Side-chain swaps in an antibody Fv modelled against a Nocardioides ribonuclease

Target ribonuclease: MDHDGDTITLFGDDPSPSAVGSVATDETSDGVETGDIDPESGLPWVLQDELPVEAQATLALIDQGGPFPYPGKDGSTFGNFEGLLPDHPRGYYAEYTVITPGSSDRGARRIIAGDGGEYYWTEDHYESFARIARAAGTQQ

Starting Fv: VH: QVQLVQSGAEVKKPGASVKVSCKAFGYTLSKYNTHWVRQAPGQGLEWVGWIRRAKGKTNYAQKFQGRVTMTRDTSISTAYMELSRLRSDDTAVYYCARGQLGYDGMDIWGQGTMVTVSS VL: DIQMTQSPSSVSASVGDRVTIACRASESVENDLNWYQQRPGKAPQLLIYAADNLESGVPSRFSGSGSGTDFTLTINSLQPEDFATYYCQQPYTNLSTFGGGTKLEIK

A model of the two together, with the target as the first chain:
């Protein structure tokens, strides 16, 4: 096991993403506070409301199916080649650009969406990730 | 300067093993995937396998399963490929290469290590 | 394993020519297709990643296109340093594979 020191920065005081009204005490029951680690992914939590407004806007676009600012890139498969996210079959993860204000290119910010409803945040072009605790959507 | 420097040429007999080293300079080895690719004389590139950034998990091309082991020693910034039960058709230049973050294109390559297997 | 088939296996061209090299995957690799250049006696170098992204420092005369199973590398105005062998590679599965290569020679 040749695992060099973890470069993932601690963050993500996130509640579990869940439907409004069906949430019990998920934030405290998940142990999510500053520096808390999601045991499923090994990544720090980040609350959706603590993300930059551009990341929150991207989450909304994902919910509605676009339109996306980079349609040839947004929604494409994220390969998880480095294995920083939980292992899943190819095609499980999709990547989305998060606009960096003042940047003339796609910048370094991304959201990765998993088929199971998980979301991950990177602001350093895949160098580190946090798991997003999403605000509850409309209950089914 | 970012680079990968590999160990020197090896001459081996059939049935022996070889362990090729690949030392990283200018970057943290364990923050990237490391690939191994070989090229037999006059032939194309053949992927041998990789050791992934996360947890050092490995995958090997099917023809090398059971004969190859890839490891890394982060304390000396060095990756290794060991190939056992050598045969003459293992004669090739063996390259290590770094996978870029996110997309895993092999953006930095070692200079190659010639391994010759002959009786 | 996904087989990668390159065509042509070799091509003769002159400085200034436009050259197109094809790569076909035996099953879809979506956009996960890389292109490499290898000059004689040298290690390969990354040209293009994820089908159409030009690697930093690679001249703009190189471009990639395609998705799914059919991919193309285009060199729009050959320079003397472009005479080399070109390989496609899929990283789509945990068992990456290369194409057989296309040797680009001076006419």
């Amino acid at each position: 096991m040749d695992h060099d020191g973890d470069t993932i920065t601690l963050f993500g005081d996130d509640p579990s993403p869940s439907a409004v009204g069906s949430v019990a005490t998920d934030e405290t029951s998940d142990g999510v506070e500053t520096g808390d680690i999601d045991p499923e992914s090994g990544l720090p939590w980040v609350l959706q409301d603590e993300l930059p407004v551009e990341a929150q806007a991207t989450l909304a676009l994902i919910d509605q199916g676009g339109p996306f600012p980079y349609p040839g890139k947004d929604g494409s498969t994220f390969g998880n080649f480095e294995g920083l996210l939980p292992d899943h079959p190819r095609g499980y993860y999709a990547e989305y650009t998060v606009i960096t204000p003042g940047s003339s290119d796609r910048g370094a910010r991304r959201i990765i969406a998993g088929d199971g409803g998980e979301y991950y945040w990177t602001e350093d072009h895949y160098e580190s990730f946090a798991r997003i605790a999403r605000a509850a959507g409309t209950q089914q | 300067q970012v680079q990968l420097v590999q160990s020197g040429a090896e001459v081996k007999k059939p049935g022996a093993s070889v362990k090729v080293s690949c030392k990283a300079f200018g970057y943290t080895l364990s923050k990237y995937n490391t690939h191994w690719v070989r090229q037999a004389p006059g032939q194309g590139l053949e992927w041998v396998g990789w050791i992934r950034r996360a947890k050092g998990k490995t995958n090997y091309a099917q023809k090398f399963q059971g004969r190859v082991t890839m490891t890394r020693d982060t304390s000396i910034s060095t990756a290794y490929m060991e190939l056992s039960r050598l045969r003459s058709d293992d004669t090739a230049v063996y390259y290590c290469a770094r996978g870029q973050l996110g997309y895993d294109g092999m953006d930095i390559w070692g200079q190659g290590t010639m391994v010759t297997v002959s009786s | 394993d996904i087989q990668m088939t390159q065509s042509p296996s070799s091509v003769s061209a002159s400085v200034g020519d436009r050259v197109t090299i094809a790569c076909r995957a035996s099953e879809s690799v979506e956009n996960d297709l890389n292109w490499y250049q290898q000059r004689p006696g040298k290690a390969p170098q990354l040209l293009i990643y994820a089908a159409d992204n030009l690697e930093s420092g690679v001249p703009s005369r190189f471009s990639g296109s395609g998705s799914g199973t059919d991919f193309t590398l285009t060199i729009n105005s050959l320079q003397p340093e472009d005479f080399a062998t070109y390989y496609c590679q899929q990283p789509y599965t945990n068992l990456s594979t290369f194409g057989g290569g296309t040797k680009l020679e001076i006419k």

The site consists mostly of target loops. An aromatic residue, F81, lies between acidic groups facing VH (E82, D87, E127) and basic groups facing VL (K73, R90), with Y126 and the strand residue E95 nearby. Antibody residues are prefixed VH or VL and numbered sequentially along each chain; unprefixed residues belong to the target. All structures and effects on binding are computed predictions, presumably reasonable but not measured. Each variant is compared with the parent sequence, the best design up to that point.

1. The variant carrying VH S30N and VH R53N is predicted to bind far less strongly than the parent sequence. VH S30 has no stable contact, whereas VH R53 pairs with E82, lies against L84 and hydrogen-bonds to the E127 backbone. The variant cannot be placed reliably. Losing the arginine is the likelier cause, although the swaps are not separated.

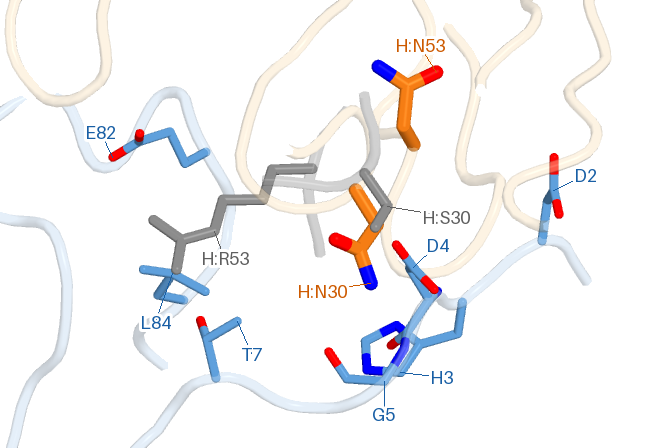
VH R53N and VH S30N laid onto the parent pose near E82 and L84, with old side chains gray, new ones orange and target residues blue. These views use one predicted model apiece and draw its polar contacts as dashes; the text counts only contacts that most of the models share.

2. The predicted effect of VL Y92Q on binding is a large improvement. The tyrosine rests against R90; the glutamine only grazes F81 and R90, while neighbouring VL T93 gains contact with F81. Removing the bulky ring may let the loop settle closer to F81. The swap is carried forward.

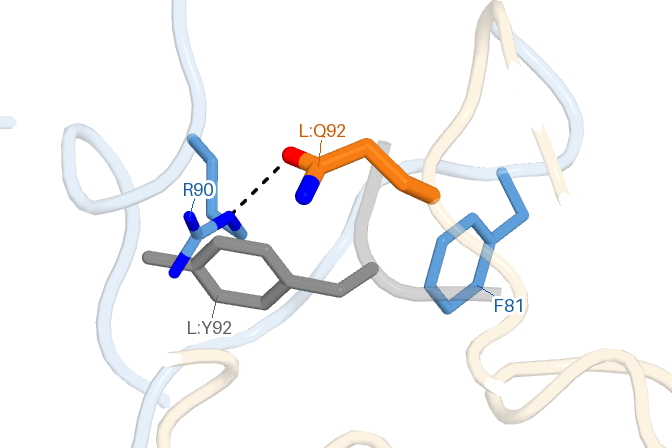
VL Y92Q with target F81 and R90.

3. Taken on its own, VH L101V appears in the model to strongly disfavor binding. Leucine contacts E127; valine touches both Y126 and E127, but the salt bridge from VH K31 to E127 disappears. A shorter side chain, branched next to the backbone, may disturb the arrangement around E127. Leucine stays.

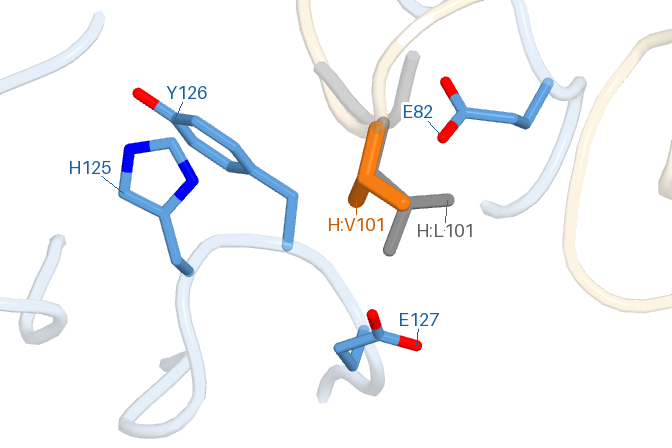
VH L101V with target E82, Y126 and E127.

4. For VH D104V with VL D32V, predicted binding is much lower. Both aspartates lie against F81 in the parent sequence, yet the more hydrophobic valines yield no dependable complex. Their shape or the loss of charge could be responsible, and neither swap is kept.

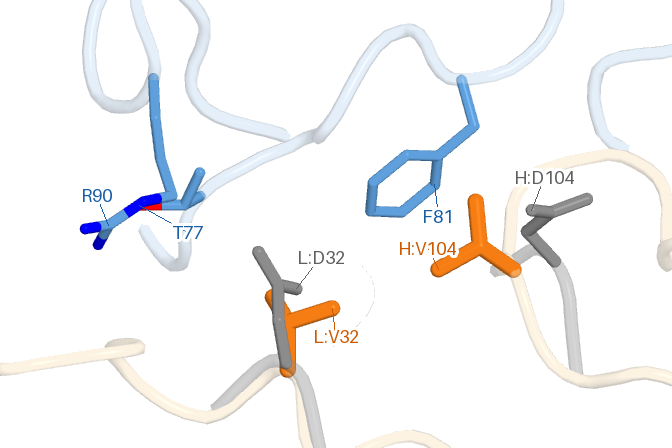
VL D32V and VH D104V laid onto the parent pose near T77, F81 and R90.

5. Swapped into the parent sequence, VH Y103K and VL N53D together boost modelled binding. VH K103 gives up the tyrosine's hydrogen bond to Y126 but still lies along that ring and forms a salt bridge with E95. VL D53 turns a hydrogen bond with K73 into a salt bridge, and the VL A50 backbone also engages K73. Better charge matching at either site could explain the gain. Both swaps are retained.

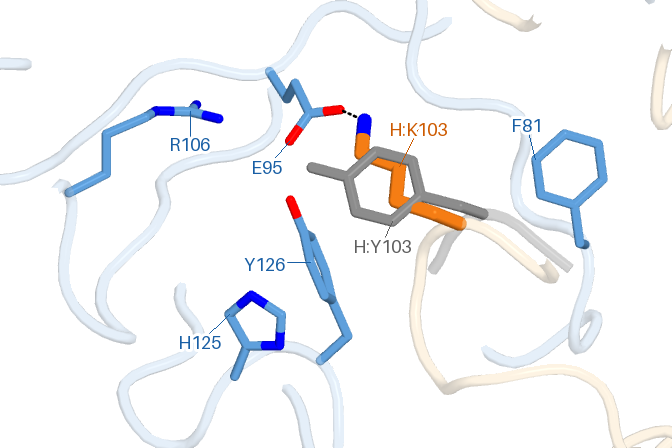
VH Y103K with target F81, E95 and Y126.

6. The pair VH A54S and VH K57R appears inconsequential for predicted binding. Serine keeps the backbone hydrogen bond with E82 and adds a bond to the G83 backbone, while arginine forms a salt bridge with D87, which lysine hardly reaches. These added contacts bring no clear benefit, perhaps because the polar groups must shed water to make them. The parent sequence stands.

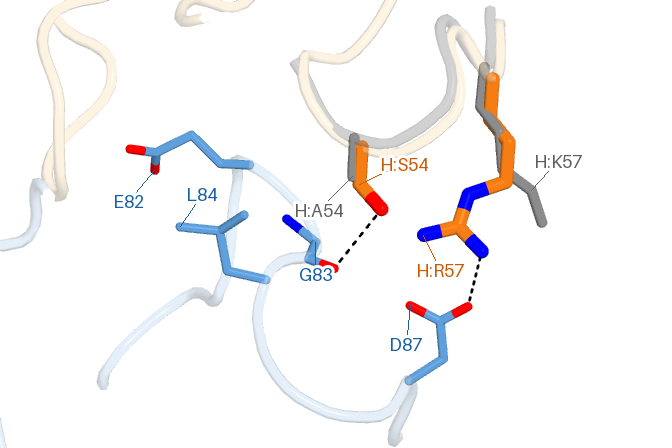
VH A54S and VH K57R with target E82, G83 and D87.

7. The VL V29I variant is expected to bind about as strongly as the parent sequence. A backbone hydrogen bond from VL V29 to R90 gives way to a marginal contact, suggesting that this bond contributes little. The swap is not adopted.

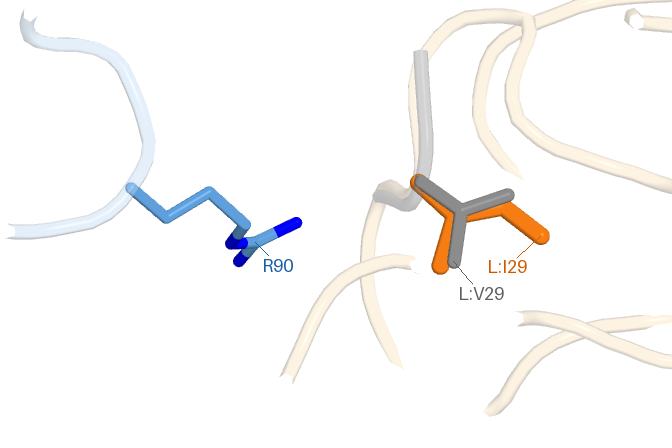
VL V29I with target R90.

8. The computed effect of VH R52H with VL D52S is a large reduction in binding. In the parent sequence, VH R52 hydrogen-bonds to the backbone of N80 and F81, and VL D52 pairs with K73. The variant has no trustworthy pose and is dropped. Histidine lacks arginine's reach and serine lacks aspartate's charge, so either could contribute.

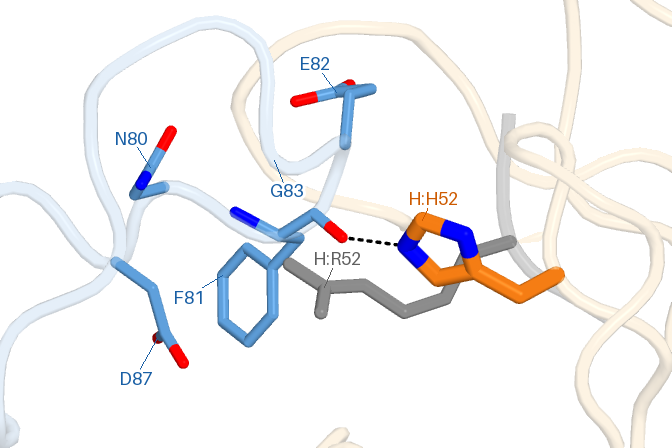
VH R52H with target N80, F81 and D87.

9. Taken together, VH K103E and VL T93S are predicted to disfavor binding heavily. Glutamate loses the lysine's contacts with E95 and Y126, and serine only brushes F81, against which threonine sat. The Fv shifts, breaking the hydrogen bonds from VH R52 to N80 and VL A50 to K73. Repulsion from E95 is a plausible cause, though not an isolated one. Both swaps are discarded.

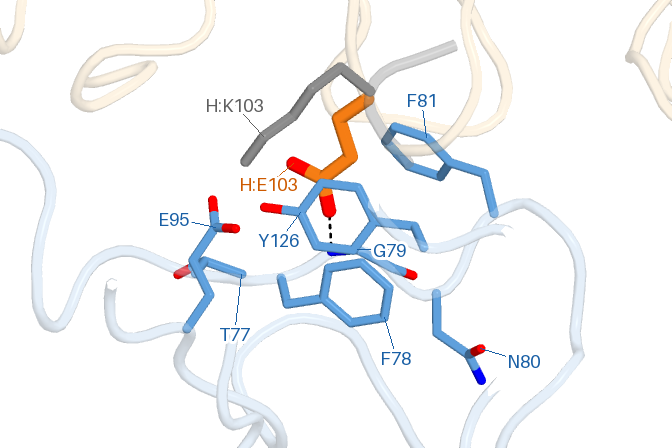
VH K103E with target F81, E95 and Y126.

10. For VH R53G with VH G102A, modelled binding is lower. Glycine abandons the arginine's contacts with E82, L84 and E127, while alanine keeps the backbone bond to E82 and touches Y126. VH R52 and VH L101 gain contact with E82, but VH N33 and VH A54 lose theirs, VH W50 leaves F81, and acidic VH D104 approaches E82. This rearrangement probably costs more than it returns, and the parent sequence is unchanged.

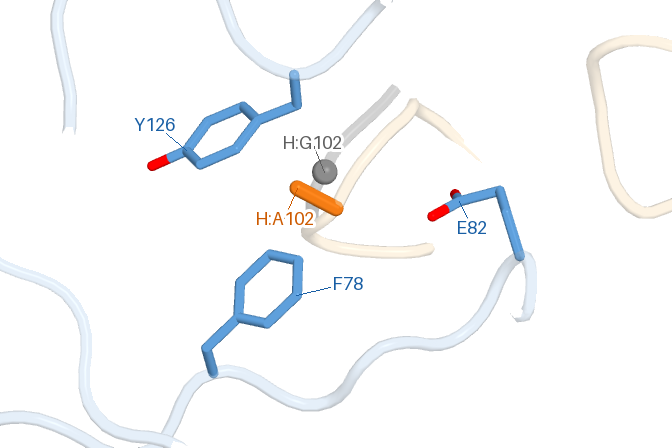
VH G102A with target F78, E82 and Y126.

11. Introduced together, VH G56A and VL D32F boost predicted binding. Neither VH G56 nor VH A56 makes a lasting contact. The phenylalanine trades a salt bridge with R90 for packing across T77, G79, F81 and R90. VH R52 and VH L101 close on E82, the backbone bond to R90 passes from VL V29 to VL S28, and VL A50 releases K73. Burial of the ring is the more evident explanation, but an indirect effect of the alanine remains possible. Both swaps are carried forward.

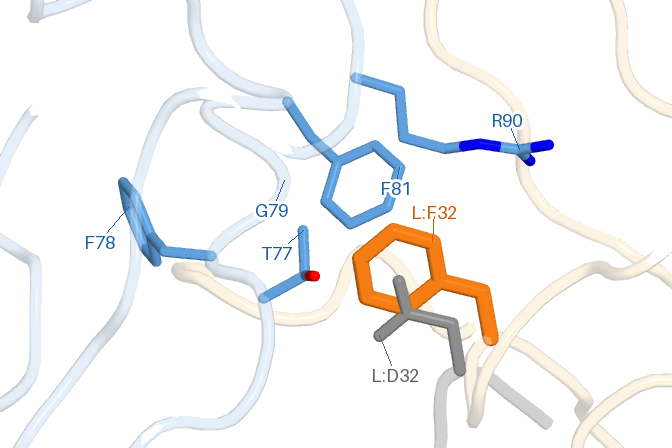
VL D32F with target T77, G79, F81 and R90.

12. The combination of VH R52K and VL V29E appears detrimental to computed binding. Lysine loses the arginine's bonds to the N80 and F81 backbone and its salt bridge with D87, and VH L101 leaves E82. VL E29 pairs with R90 and VL F32 reaches F78, apparently without compensating. Arginine's ability to donate hydrogen bonds in several directions may matter more here than charge alone. Neither swap is kept.

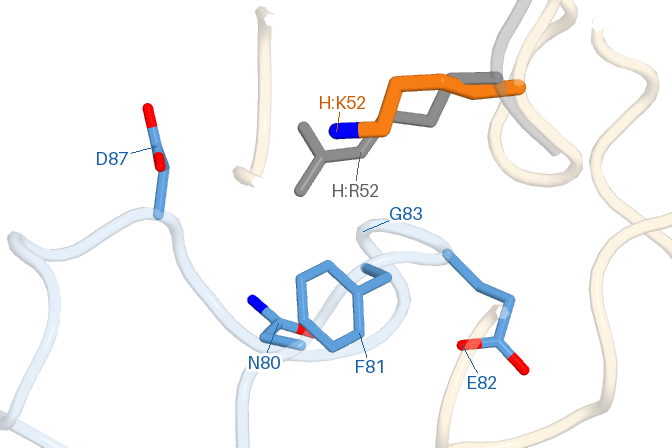
VH R52K with target N80, F81, E82 and D87.

13. The VH L101I variant is predicted to bind less strongly than the parent sequence. Isoleucine keeps contact with E127 but exchanges E82 for Y126. Valine also leans toward Y126, so branching next to the backbone, and not just size, seems to fit poorly. Leucine is retained.

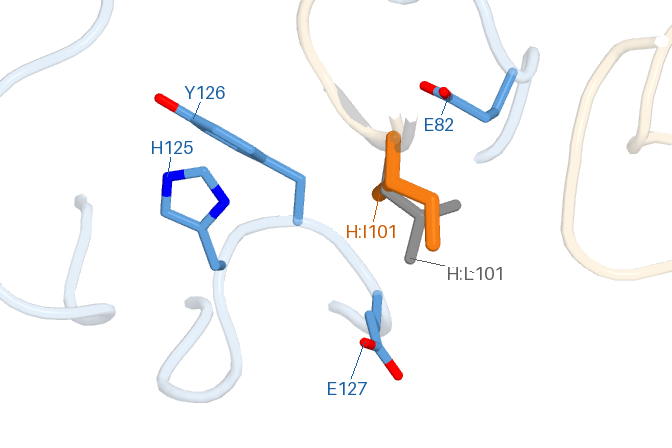
VH L101I with target E82, Y126 and E127.

14. The modelled effect of VH L101N with VH D104M is a large reduction in binding. Asparagine still touches E82 and E127 and adds a hydrogen bond to E127, while methionine remains against F81. However, VH K31 loses its salt bridge with E127, and VH R52 no longer rests on E82. Asparagine may compete for E127, although methionine's share is unknown. The pair is set aside.

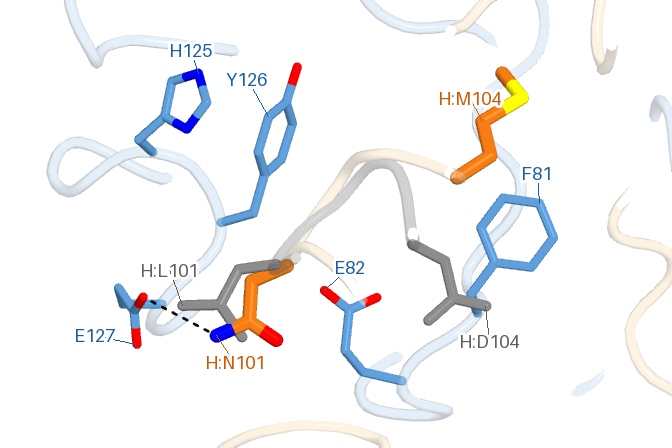
VH L101N and VH D104M with target F81, E82 and E127.

The best design is variant 11, which carries VH G56A, VH Y103K, VL D32F, VL N53D and VL Y92Q. It has a confidently modelled interface and is predicted to bind far better than the starting Fv.

Final Fv: VH: QVQLVQSGAEVKKPGASVKVSCKAFGYTLSKYNTHWVRQAPGQGLEWVGWIRRAKAKTNYAQKFQGRVTMTRDTSISTAYMELSRLRSDDTAVYYCARGQLGKDGMDIWGQGTMVTVSS VL: DIQMTQSPSSVSASVGDRVTIACRASESVENFLNWYQQRPGKAPQLLIYAADDLESGVPSRFSGSGSGTDFTLTINSLQPEDFATYYCQQPQTNLSTFGGGTKLEIK

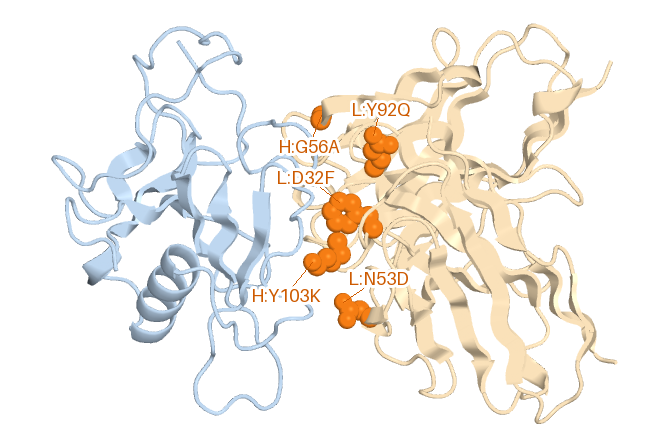
The final complex, with the target pale blue, the Fv pale orange and side chains that differ from the start as orange spheres.

The predictions favor a binder that surrounds F81 and matches the charges on either side. On the acidic side, they favor arginines at VH 52 and VH 53, which also bond to target backbone, lysines at VH 31 and VH 103 facing E127 and E95, and leucine at VH 101. Opposite K73, they favor aspartates at VL 52 and VL 53. Around F81, the preferred set is VH W50, VH D104, VL P91 and phenylalanine at VL 32, with glutamine over tyrosine at VL 92. Only the preferences at VL 92 and VH 101 rest on single swaps; the others are inferred from pairs or contacts. The predictions argue against shortening either arginine, placing valine or isoleucine at VH 101, putting an acid opposite E95 and, tentatively, making VH 104 hydrophobic. Extra polar contacts at the rim offer no assured gain.